Antibody mutants against an HPt domain-containing protein

The target is an HPt domain-containing protein from a Clostridiales bacterium: MTIEQCYAQMGGSFAEVSARLPSTRLIEKFVRKFPEDPSYGQLKQALAENCLADAFRAAHTLKGVAANLSFASLRRSASDLTELLRHAEGIPAQAQALFAQVTRDYEATLAAISQLD

The starting antibody Fv, numbered sequentially along its heavy (H:) and light (L:) chains, is: VH: QVQLVQSGAEVKKPGSSVKVSCKASGGSIYYSLISWVRQAPGQGLEWMGWIFLYIDEENYAQKFQGRVIITADESSNTAYMELNSLKSEDTAVYYCAKHPFAEGGGFLVPPDDELDIWGQGTMVTVSS VL: DIVLTQTPLSLPVSLGDQASISCRSSQSLDPEILIETFHWYLQKPGQSPKLLIYKASNRASGVPDRFSGSGSGTDFTLKISRVEAEDLGVYFCSQPSKFLRYTFGAGTKLELK

In silico complex, binder last:
């Protein structure tokens, strides 16, 4: 699977990331490192432990990484969760549904990356 | 507020090495591109290289390739620049600078309100 | 690597003068990328460089509106409408190549006549 096909499968924009990172080698390095990014695991743990501040920080970091790599689907779901948590006084009940969408997009992103040549 | 604090001034003899530290506070260096830039007395800025822990990559200016080693330790949130085989022309102020990756801006351009952050500089004097 | 050519290298002024500093990039890239990666720094005596203008035309926080930047293609200009004493120092342009290899211009020293 090419890097372009990988982006298409995950719901990302290769055109956007290519405008920002004009080297395919550099794009592939970032993409291959993404599975090692700790922010999804930290988000999952913070939500399970009911730690709002840690959950917001992790969701915001995951959104930022997805935005910088142009993982459009994951960026949208992470952004929705980030905004839900931004000014909350406790983790809202809606966080579980939004986190479920983040998980689906994250897993689709990892699956696409695992098939990259 | 994010700050970069560098190690103190050093006096070195020709042929020796120097290792300058740059400790970040207020954010993790894992998501930041940390650059090293030097300035000889009365002269301009000279980019030496960077480290980016997120992708485990270093990049060095051609002039310094083979003499400079840039490293970082995520657990101490500290970056290091080591310059070997020092010469008198290496007398300069050495700066570290941080460019955030994960804070809503591209790593190629600073965010609107959170731009690059510079350390205070470290004077390294090489004299016989 | 790219070359950033600054002119002039020394700019003597009187307070209240208009000042203009130019920087030309040797980089052959999409014009949008050239603008997005082009920055100006001011280094006052005894201080670290500080970002003045980013993405060719945006003033950094706290920078007075007498500073303006512009760019077209590979040519970039910094203007000061009325020079004040606090504006004295050395101005550097900066731009990375497409592999994040940074370069600075040689600098323009803005100084009193």
């Amino acid at each position: 699977m090419t890097i372009e096909q990988c982006y298409a499968q995950m719901g990302g924009s290769f055109a956007e990331v290519s405008a920002r990172l004009p080297s395919t080698r550099l794009i592939e390095k970032f993409v291959r490192k993404f599975p090692e990014d700790p922010s999804y695991g930290q988000l999952k743990q913070a939500l399970a432990e009911n730690c709002l501040a840690d959950a917001f920080r992790a969701a915001h970091t995951l959104k930022g990484v997805a935005a910088n790599l142009s993982f459009a689907s994951l960026r949208r779901s992470a952004s929705d969760l980030t905004e839900l948590l931004r000014h909350a006084e406790g983790i809202p009940a809606q966080a579980q549904a939004l986190f479920a969408q983040v998980t689906r997009d994250y897993e689709a992103t990892l699956a696409a990356i695992s098939q990259l040549d | 507020q994010v700050q970069l604090v560098q190690s103190g001034a050093e006096v070195k003899k020709p042929g020796s090495s120097v290792k300058v530290s740059c400790k970040a506070s207020g954010g993790s260096i894992y998501y930041s591109l940390i650059s090293w830039v030097r300035q000889a007395p009365g002269q301009g800025l000279e980019w030496m290289g960077w480290i980016f822990l997120y992708i485990d990559e270093e990049n060095y200016a051609q002039k310094f390739q083979g003499r400079v080693i840039i490293t970082a330790d995520e657990s101490s949130n500290t970056a290091y620049m080591e310059l070997n085989s020092l010469k008198s022309e290496d007398t300069a102020v050495y700066y570290c600078a941080k460019h955030p990756f994960a804070e809503g801006g591209g790593f190629l351009v600073p965010p609107d309100d959170e731009l690059d952050i510079w350390g205070q500089g470290t004077m390294v004097t090489v004299s016989s | 690597d790219i070359v950033l050519t600054q002119t002039p290298l020394s700019l003597p002024v009187s307070l209240g003068d208009q000042a203009s500093i130019s920087c030309r990039s040797s980089q052959s890239l999409d014009p949008e990328i050239l603008i997005e990666t082009f920055h100006w720094y001011l280094q006052k005596p005894g201080q670290s460089p500080k970002l003045l203008i980013y993405k060719a035309s945006n003033r950094a926080s706290g920078v007075p509106d007498r500073f303006s930047g512009s760019g077209s293609g590979t040519d970039f200009t910094l203007k000061i409408s009325r020079v004040e004493a606090e504006d004295l120092g050395v101005y550097f342009c900066s731009q990375p190549s497409k592999f994040l290899r940074y370069t600075f211009g040689a600098g323009t020293k803005l100084e009193l006549k």

All structures and binding effects here are model predictions, and experiments might show otherwise.

Where does H:Y30F+H:A102G stand relative to the starting design?

Prediction: Ahead of it. In CDR-H1, H:F30 grazes target P38 just as the tyrosine did. In CDR-H3, H:102 trades faint contact with target G64, V65 and N68 for faint contact with R20. Glycine may let the loop settle differently, but these contacts explain little, and neither swap can be credited alone. This mutant becomes the template, the design on which further swaps are made.

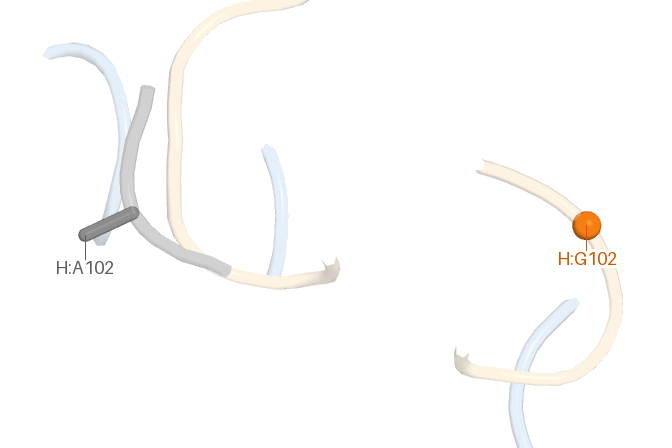
H:A102G, with the old binder overlaid on the new pose, the old side chain gray and the new orange; target residues, blue in these close-ups, are too distant to appear. These views use one predicted model apiece and draw its polar contacts as dashes; the text counts only contacts that most of the models share.

Is H:F101L+H:L108M expected to be affinity-enhancing or affinity-reducing?

Prediction: Strongly reducing. Both positions lie in CDR-H3. H:F101 rests against target N68, whereas leucine finds no lasting partner. H:L108 lies on target F30, whereas methionine meets E36 and D37 in a different binding pose. Both swaps stay hydrophobic, which suggests that shape matters too. The template stays.

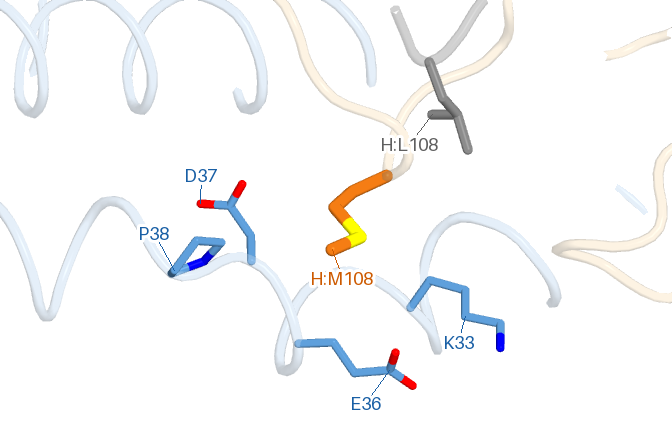
H:L108M near target K33, E36, D37 and P38, with the old binder overlaid on the new pose.

What's the likely effect of H:Y31Q?

Prediction: Likely a large loss in binding. H:Y31, in CDR-H1, hydrogen-bonds to target D37 and lays its ring against T61 and V65. Glutamine keeps none of this. The antibody shifts, H:Y54 leaves target F30 and D37, and new hydrogen bonds to E36 and K29 do not compensate. Tyrosine probably suits this spot by combining a broad ring with a polar tip. The swap is dropped.

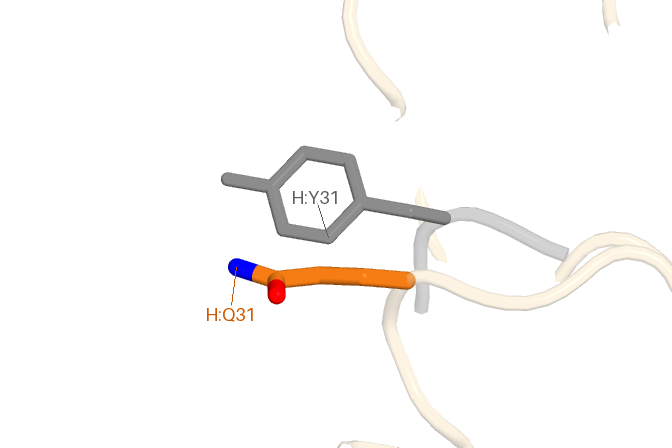
H:Y31Q, with the old binder overlaid on the new pose and no target residue near enough to draw.

Where does H:F101L+H:F107N stand relative to the template?

Prediction: Far behind it. In the template's CDR-H3, H:F101 contacts target N68, while H:F107 spans L21, F30 and N68. The mutant has no reliable pose. A small, polar asparagine plausibly covers that largely hydrophobic patch poorly, but H:F101L also appeared in an earlier loss and may contribute. Neither swap is kept.

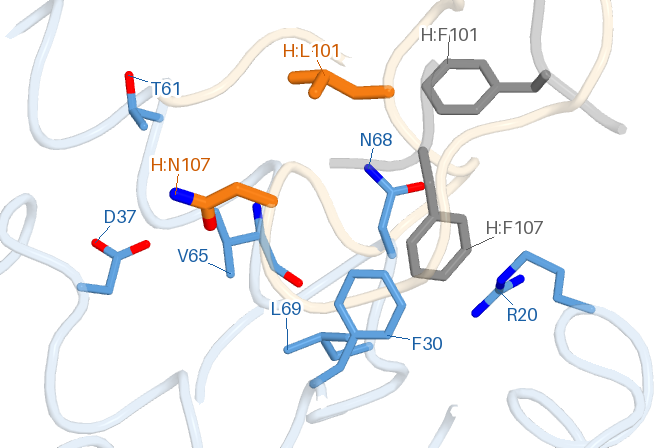
H:F107N+H:F101L overlaid on the template's pose, with target residues including R20, F30, V65 and N68.

Is H:F52E+H:F107E+L:E36I expected to raise or lower affinity?

Prediction: Expected to lower it sharply, with no dependable pose. H:F52 in CDR-H2 and H:F107 both sit against target F30, while L:E36 in CDR-L1 only brushes A19. Replacing the rings with carboxylates would put charge on a nonpolar surface, a probable cost, although the swaps are not separated. The template is unchanged.

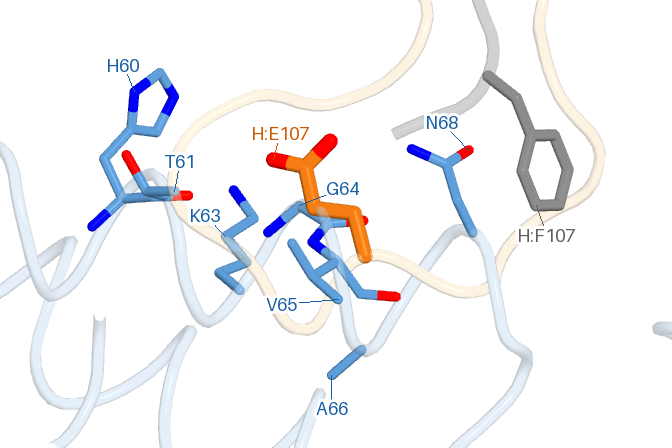
H:F107E overlaid on the template's pose, near target residues including T61, G64, V65 and N68.

What's the likely effect of H:E57R+H:P110Q?

Prediction: Likely a large loss, and the complex cannot be modelled with confidence. H:E57, in CDR-H2, forms salt bridges with target R25 and K29, so arginine would bring positive charge toward positive charge. H:P110 has no stable target contact, but its replacement could alter the shape of CDR-H3. Both swaps are discarded.

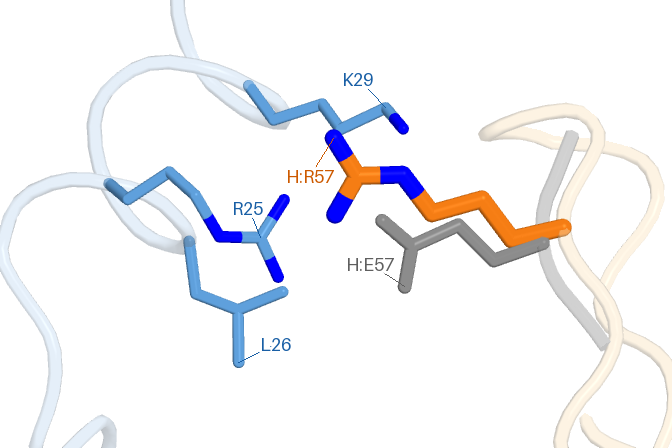
H:E57R overlaid on the template's pose beside target R25, L26 and K29.

How does H:I55M+H:G102P compare with the template?

Prediction: Far behind, with its placement uncertain. The branched H:I55 of CDR-H2 nestles against target K29 and F30, and H:G102 skims R20. Flexible methionine may fit less snugly, or proline may deny CDR-H3 a backbone shape that glycine allows. Either could be responsible, and neither is kept.

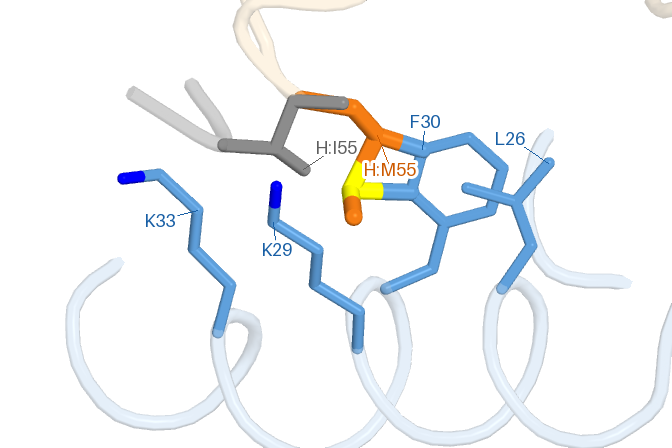
H:I55M with target L26, K29, F30 and K33.

Is H:E57I+L:K98R expected to enhance or reduce affinity?

Prediction: Expected to reduce it greatly. H:I57 still leans on target K29 but cannot make glutamate's salt bridges to K29 and R25. In CDR-L3, L:K98 lies against target P22, whereas arginine only grazes R20. As the pose shifts, L:F99 picks up P22 and H:Y54 loses D37. Lost charge pairing is a plausible cause, though it is not isolated. The template stays.

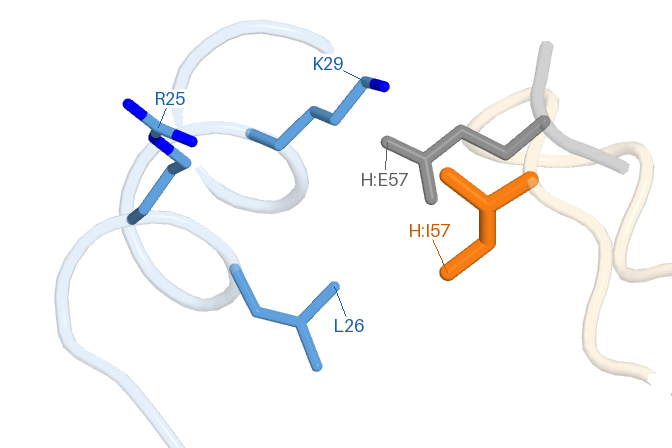
H:E57I beside target R25, L26 and K29.

What's the likely effect of H:G104Q?

Prediction: Likely a loss in binding. H:G104, in CDR-H3, has no consistent target contact, and glutamine gains only a light touch on the target's H60. Meanwhile the antibody shifts and L:K98 comes off target P22. The glycine may matter for loop shape or clearance, so a residue without contacts is not necessarily free to change. It is retained.

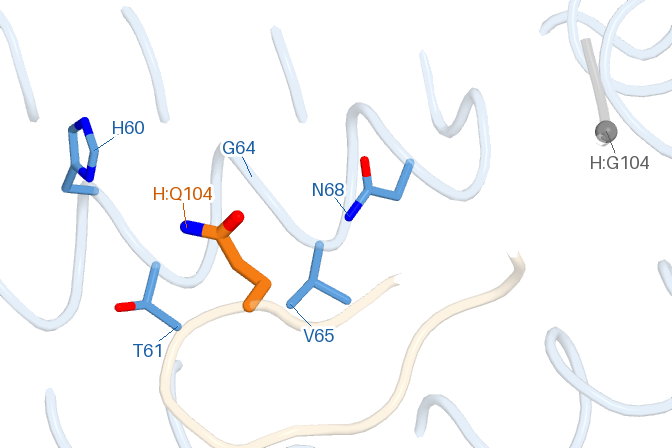
H:G104Q near target H60, T61, G64, V65 and N68, with the old binder overlaid on the new pose.

Where does L:K98E stand relative to the template?

Prediction: Ahead of it. Lysine rests on target P22, while glutamate merely brushes P22 and S23 and forms no salt bridge, so direct contacts do not explain the gain. This part of the target carries R20, R25 and K29, and turning a positive charge negative may improve the longer-range electrostatics. This mutant becomes the template.

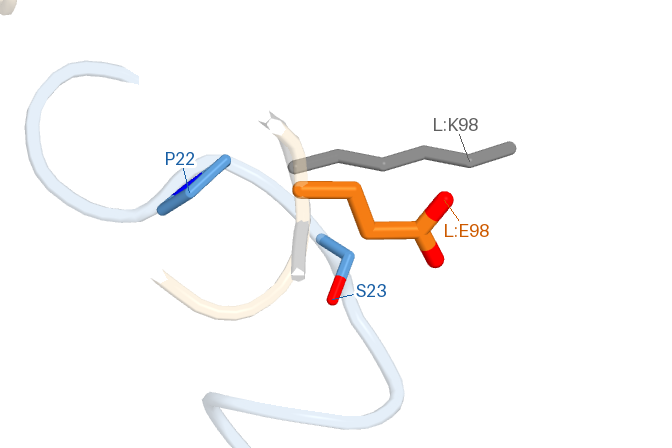
L:K98E beside target P22 and S23, with the old binder overlaid on the new pose.

Is H:I55E+L:E32M expected to be affinity-enhancing or affinity-reducing?

Prediction: Strongly reducing, and no trustworthy pose emerges. H:I55 contacts target F30 as well as K29, so glutamate might suit the lysine yet sit badly on the ring. L:E32, in CDR-L1, has no persistent target contact, but removing its charge could also matter. Neither swap is carried forward.

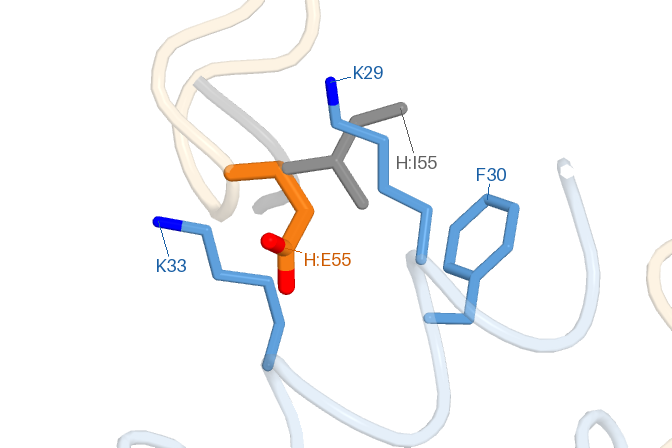
H:I55E overlaid on the template's pose beside target K29, F30 and K33.

What's the likely effect of H:Y31R?

Prediction: Likely a large loss. Arginine forms a salt bridge with target D37, but gives up tyrosine's snug contact with D37, T61 and V65. Taken with H:Y31Q, this suggests that the ring's fit is important and that a partner for D37 is not enough. Tyrosine stays.

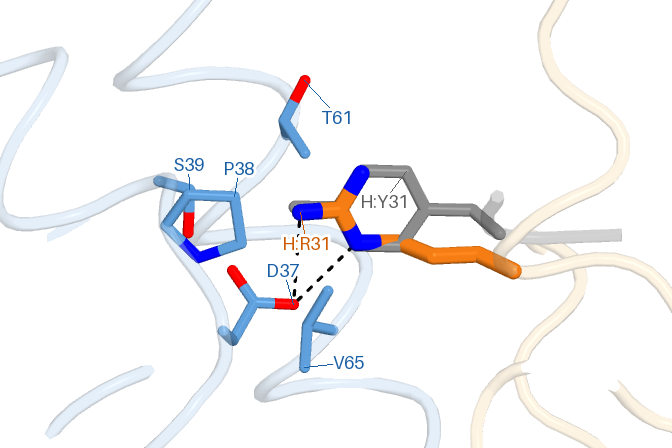
H:Y31R with target D37, P38, S39, T61 and V65.

How does H:F52M+L:S97D+L:F99W compare with the template?

Prediction: It comes out ahead. H:M52 keeps the nonpolar contact that phenylalanine made with target F30. In CDR-L3, L:D97 touches target P22 as lightly as serine did, while L:W99 settles onto R25 and L26, which phenylalanine only skimmed. The larger ring and the added negative charge near a basic surface could both help, but this mutant cannot divide the credit. All three swaps enter the template.

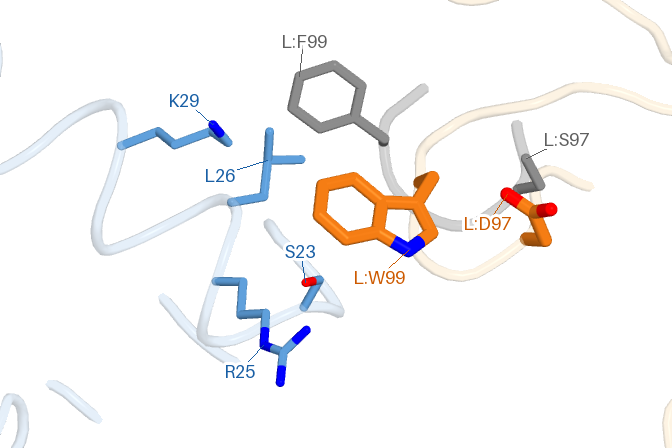
L:F99W+L:S97D with target S23, R25, L26 and K29.

Is H:V109L expected to raise or lower affinity?

Prediction: Expected to do neither. H:V109, in CDR-H3, just reaches target N68, and leucine makes no lasting contact. The backbone hydrogen bond from H:L108 to N68 also disappears, at no evident cost. This position seems to tolerate either aliphatic side chain, and the template keeps valine.

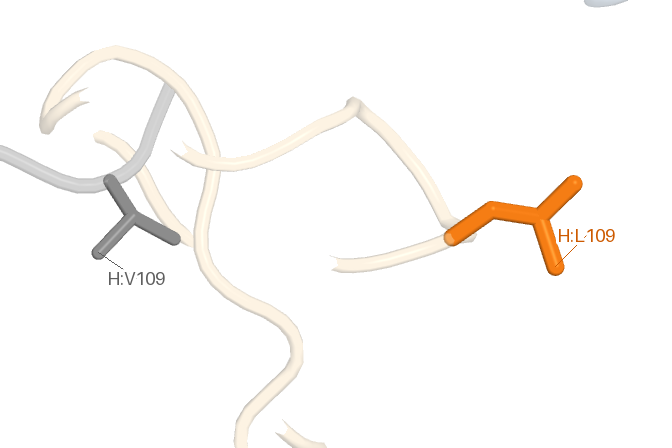
H:V109L, with the old binder overlaid on the new pose and no target residue within drawing range.

What's the likely effect of H:Y54V+H:F101W+H:F107V?

Prediction: Likely a large loss. H:Y54, in CDR-H2, covers target F30, K33 and D37 and hydrogen-bonds to D37; valine retains only F30. H:F101 now lies on target L21 in the template, a contact tryptophan loses. H:F107 spans target R20, L21 and F30, whereas valine only brushes V65 and N68. The shifted antibody gains contacts with L26, K33 and N68, but H:Y31 loses D37 and T61. The valines probably cover too little surface, though no single swap can be blamed. All are dropped.

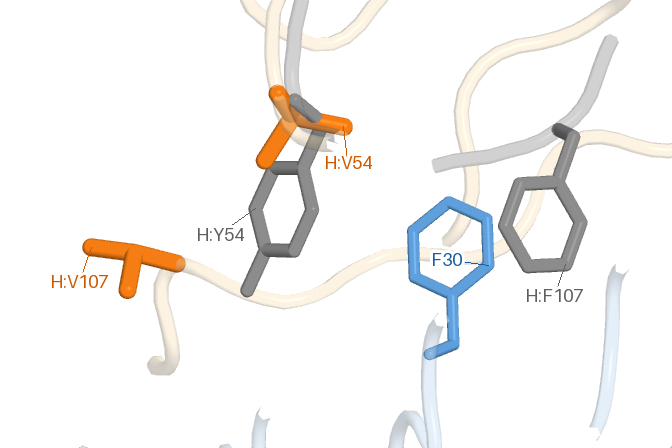
H:Y54V+H:F107V with target F30, the old binder overlaid on the new pose.

Where does L:D97S stand relative to the template?

Prediction: Far behind it. Restoring the original serine removes only a faint contact with target P22, yet the antibody adopts a different pose. This isolates L:D97 as important alongside H:M52 and L:W99. Its contacts do not show why; it may supply favorable charge or hold CDR-L3 in shape. Aspartate stays.

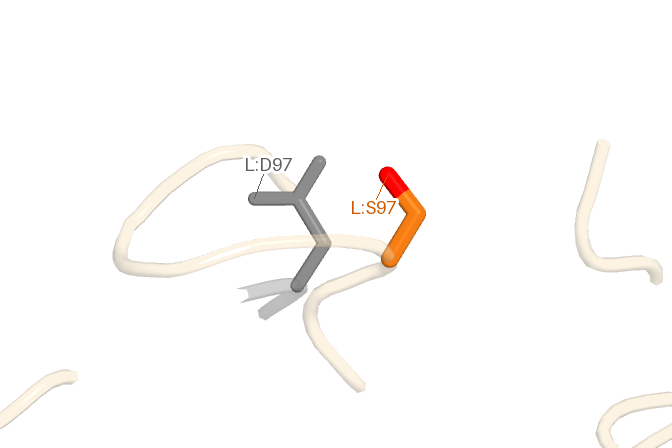
L:D97S, with the old binder overlaid on the new pose and no target residue close enough to show.

Is H:V109L+L:D97S expected to enhance or reduce affinity?

Prediction: Expected to reduce it greatly. H:L109 now presses against target G64 and V65, where valine only grazed N68, and L:S97 again loses touch with P22. The pose shifts, separating H:F107 from target L21, H:L108 from L69 and L:E98 from P22. Given the single mutants, losing the aspartate is the likelier cause. The template stays.

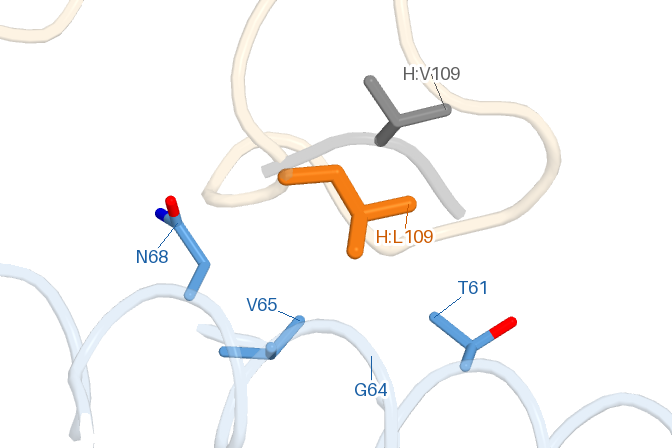
H:V109L with target T61, G64, V65 and N68.

The best design overall carries H:Y30F+H:F52M+H:A102G+L:S97D+L:K98E+L:F99W. It has a confidently modelled interface and is predicted to bind far better than the starting antibody.

Its sequence is: VH: QVQLVQSGAEVKKPGSSVKVSCKASGGSIFYSLISWVRQAPGQGLEWMGWIMLYIDEENYAQKFQGRVIITADESSNTAYMELNSLKSEDTAVYYCAKHPFGEGGGFLVPPDDELDIWGQGTMVTVSS VL: DIVLTQTPLSLPVSLGDQASISCRSSQSLDPEILIETFHWYLQKPGQSPKLLIYKASNRASGVPDRFSGSGSGTDFTLKISRVEAEDLGVYFCSQPDEWLRYTFGAGTKLELK

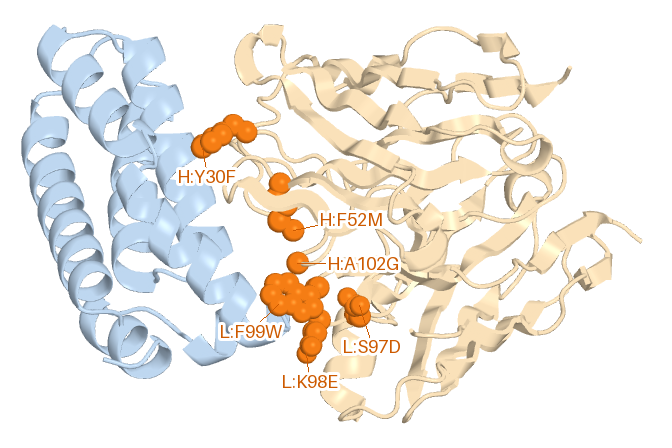
The final complex, with the target pale blue, the binder pale orange and side chains that differ from the start as orange spheres.

What does this target want from a binder?

The predictions favor nonpolar cover over target L21, L26 and F30. Aromatic H:F101 and H:F107, with H:M52, H:I55, H:L108, L:W99 and L:L100, provide it. They also favor tyrosines at H:31 and H:54, which hydrogen-bond to target D37 while their rings lie on T61 and V65 or on F30 and K33, respectively.

Around the target's basic residues, they favor acidic side chains. H:D56 pairs with K33 and H:E57 with K29, while L:D97 and L:E98 help near P22 without forming salt bridges. H:E103 sits close to the like-charged target E16, a possible weakness left untested.

They disfavor trading H:Y31 for glutamine or arginine, H:G104 for glutamine, or L:D97 for serine. With less certainty, because the swaps came in combinations, they argue against small or charged replacements in the hydrophobic center, removing the acid at H:57 and placing proline at H:102.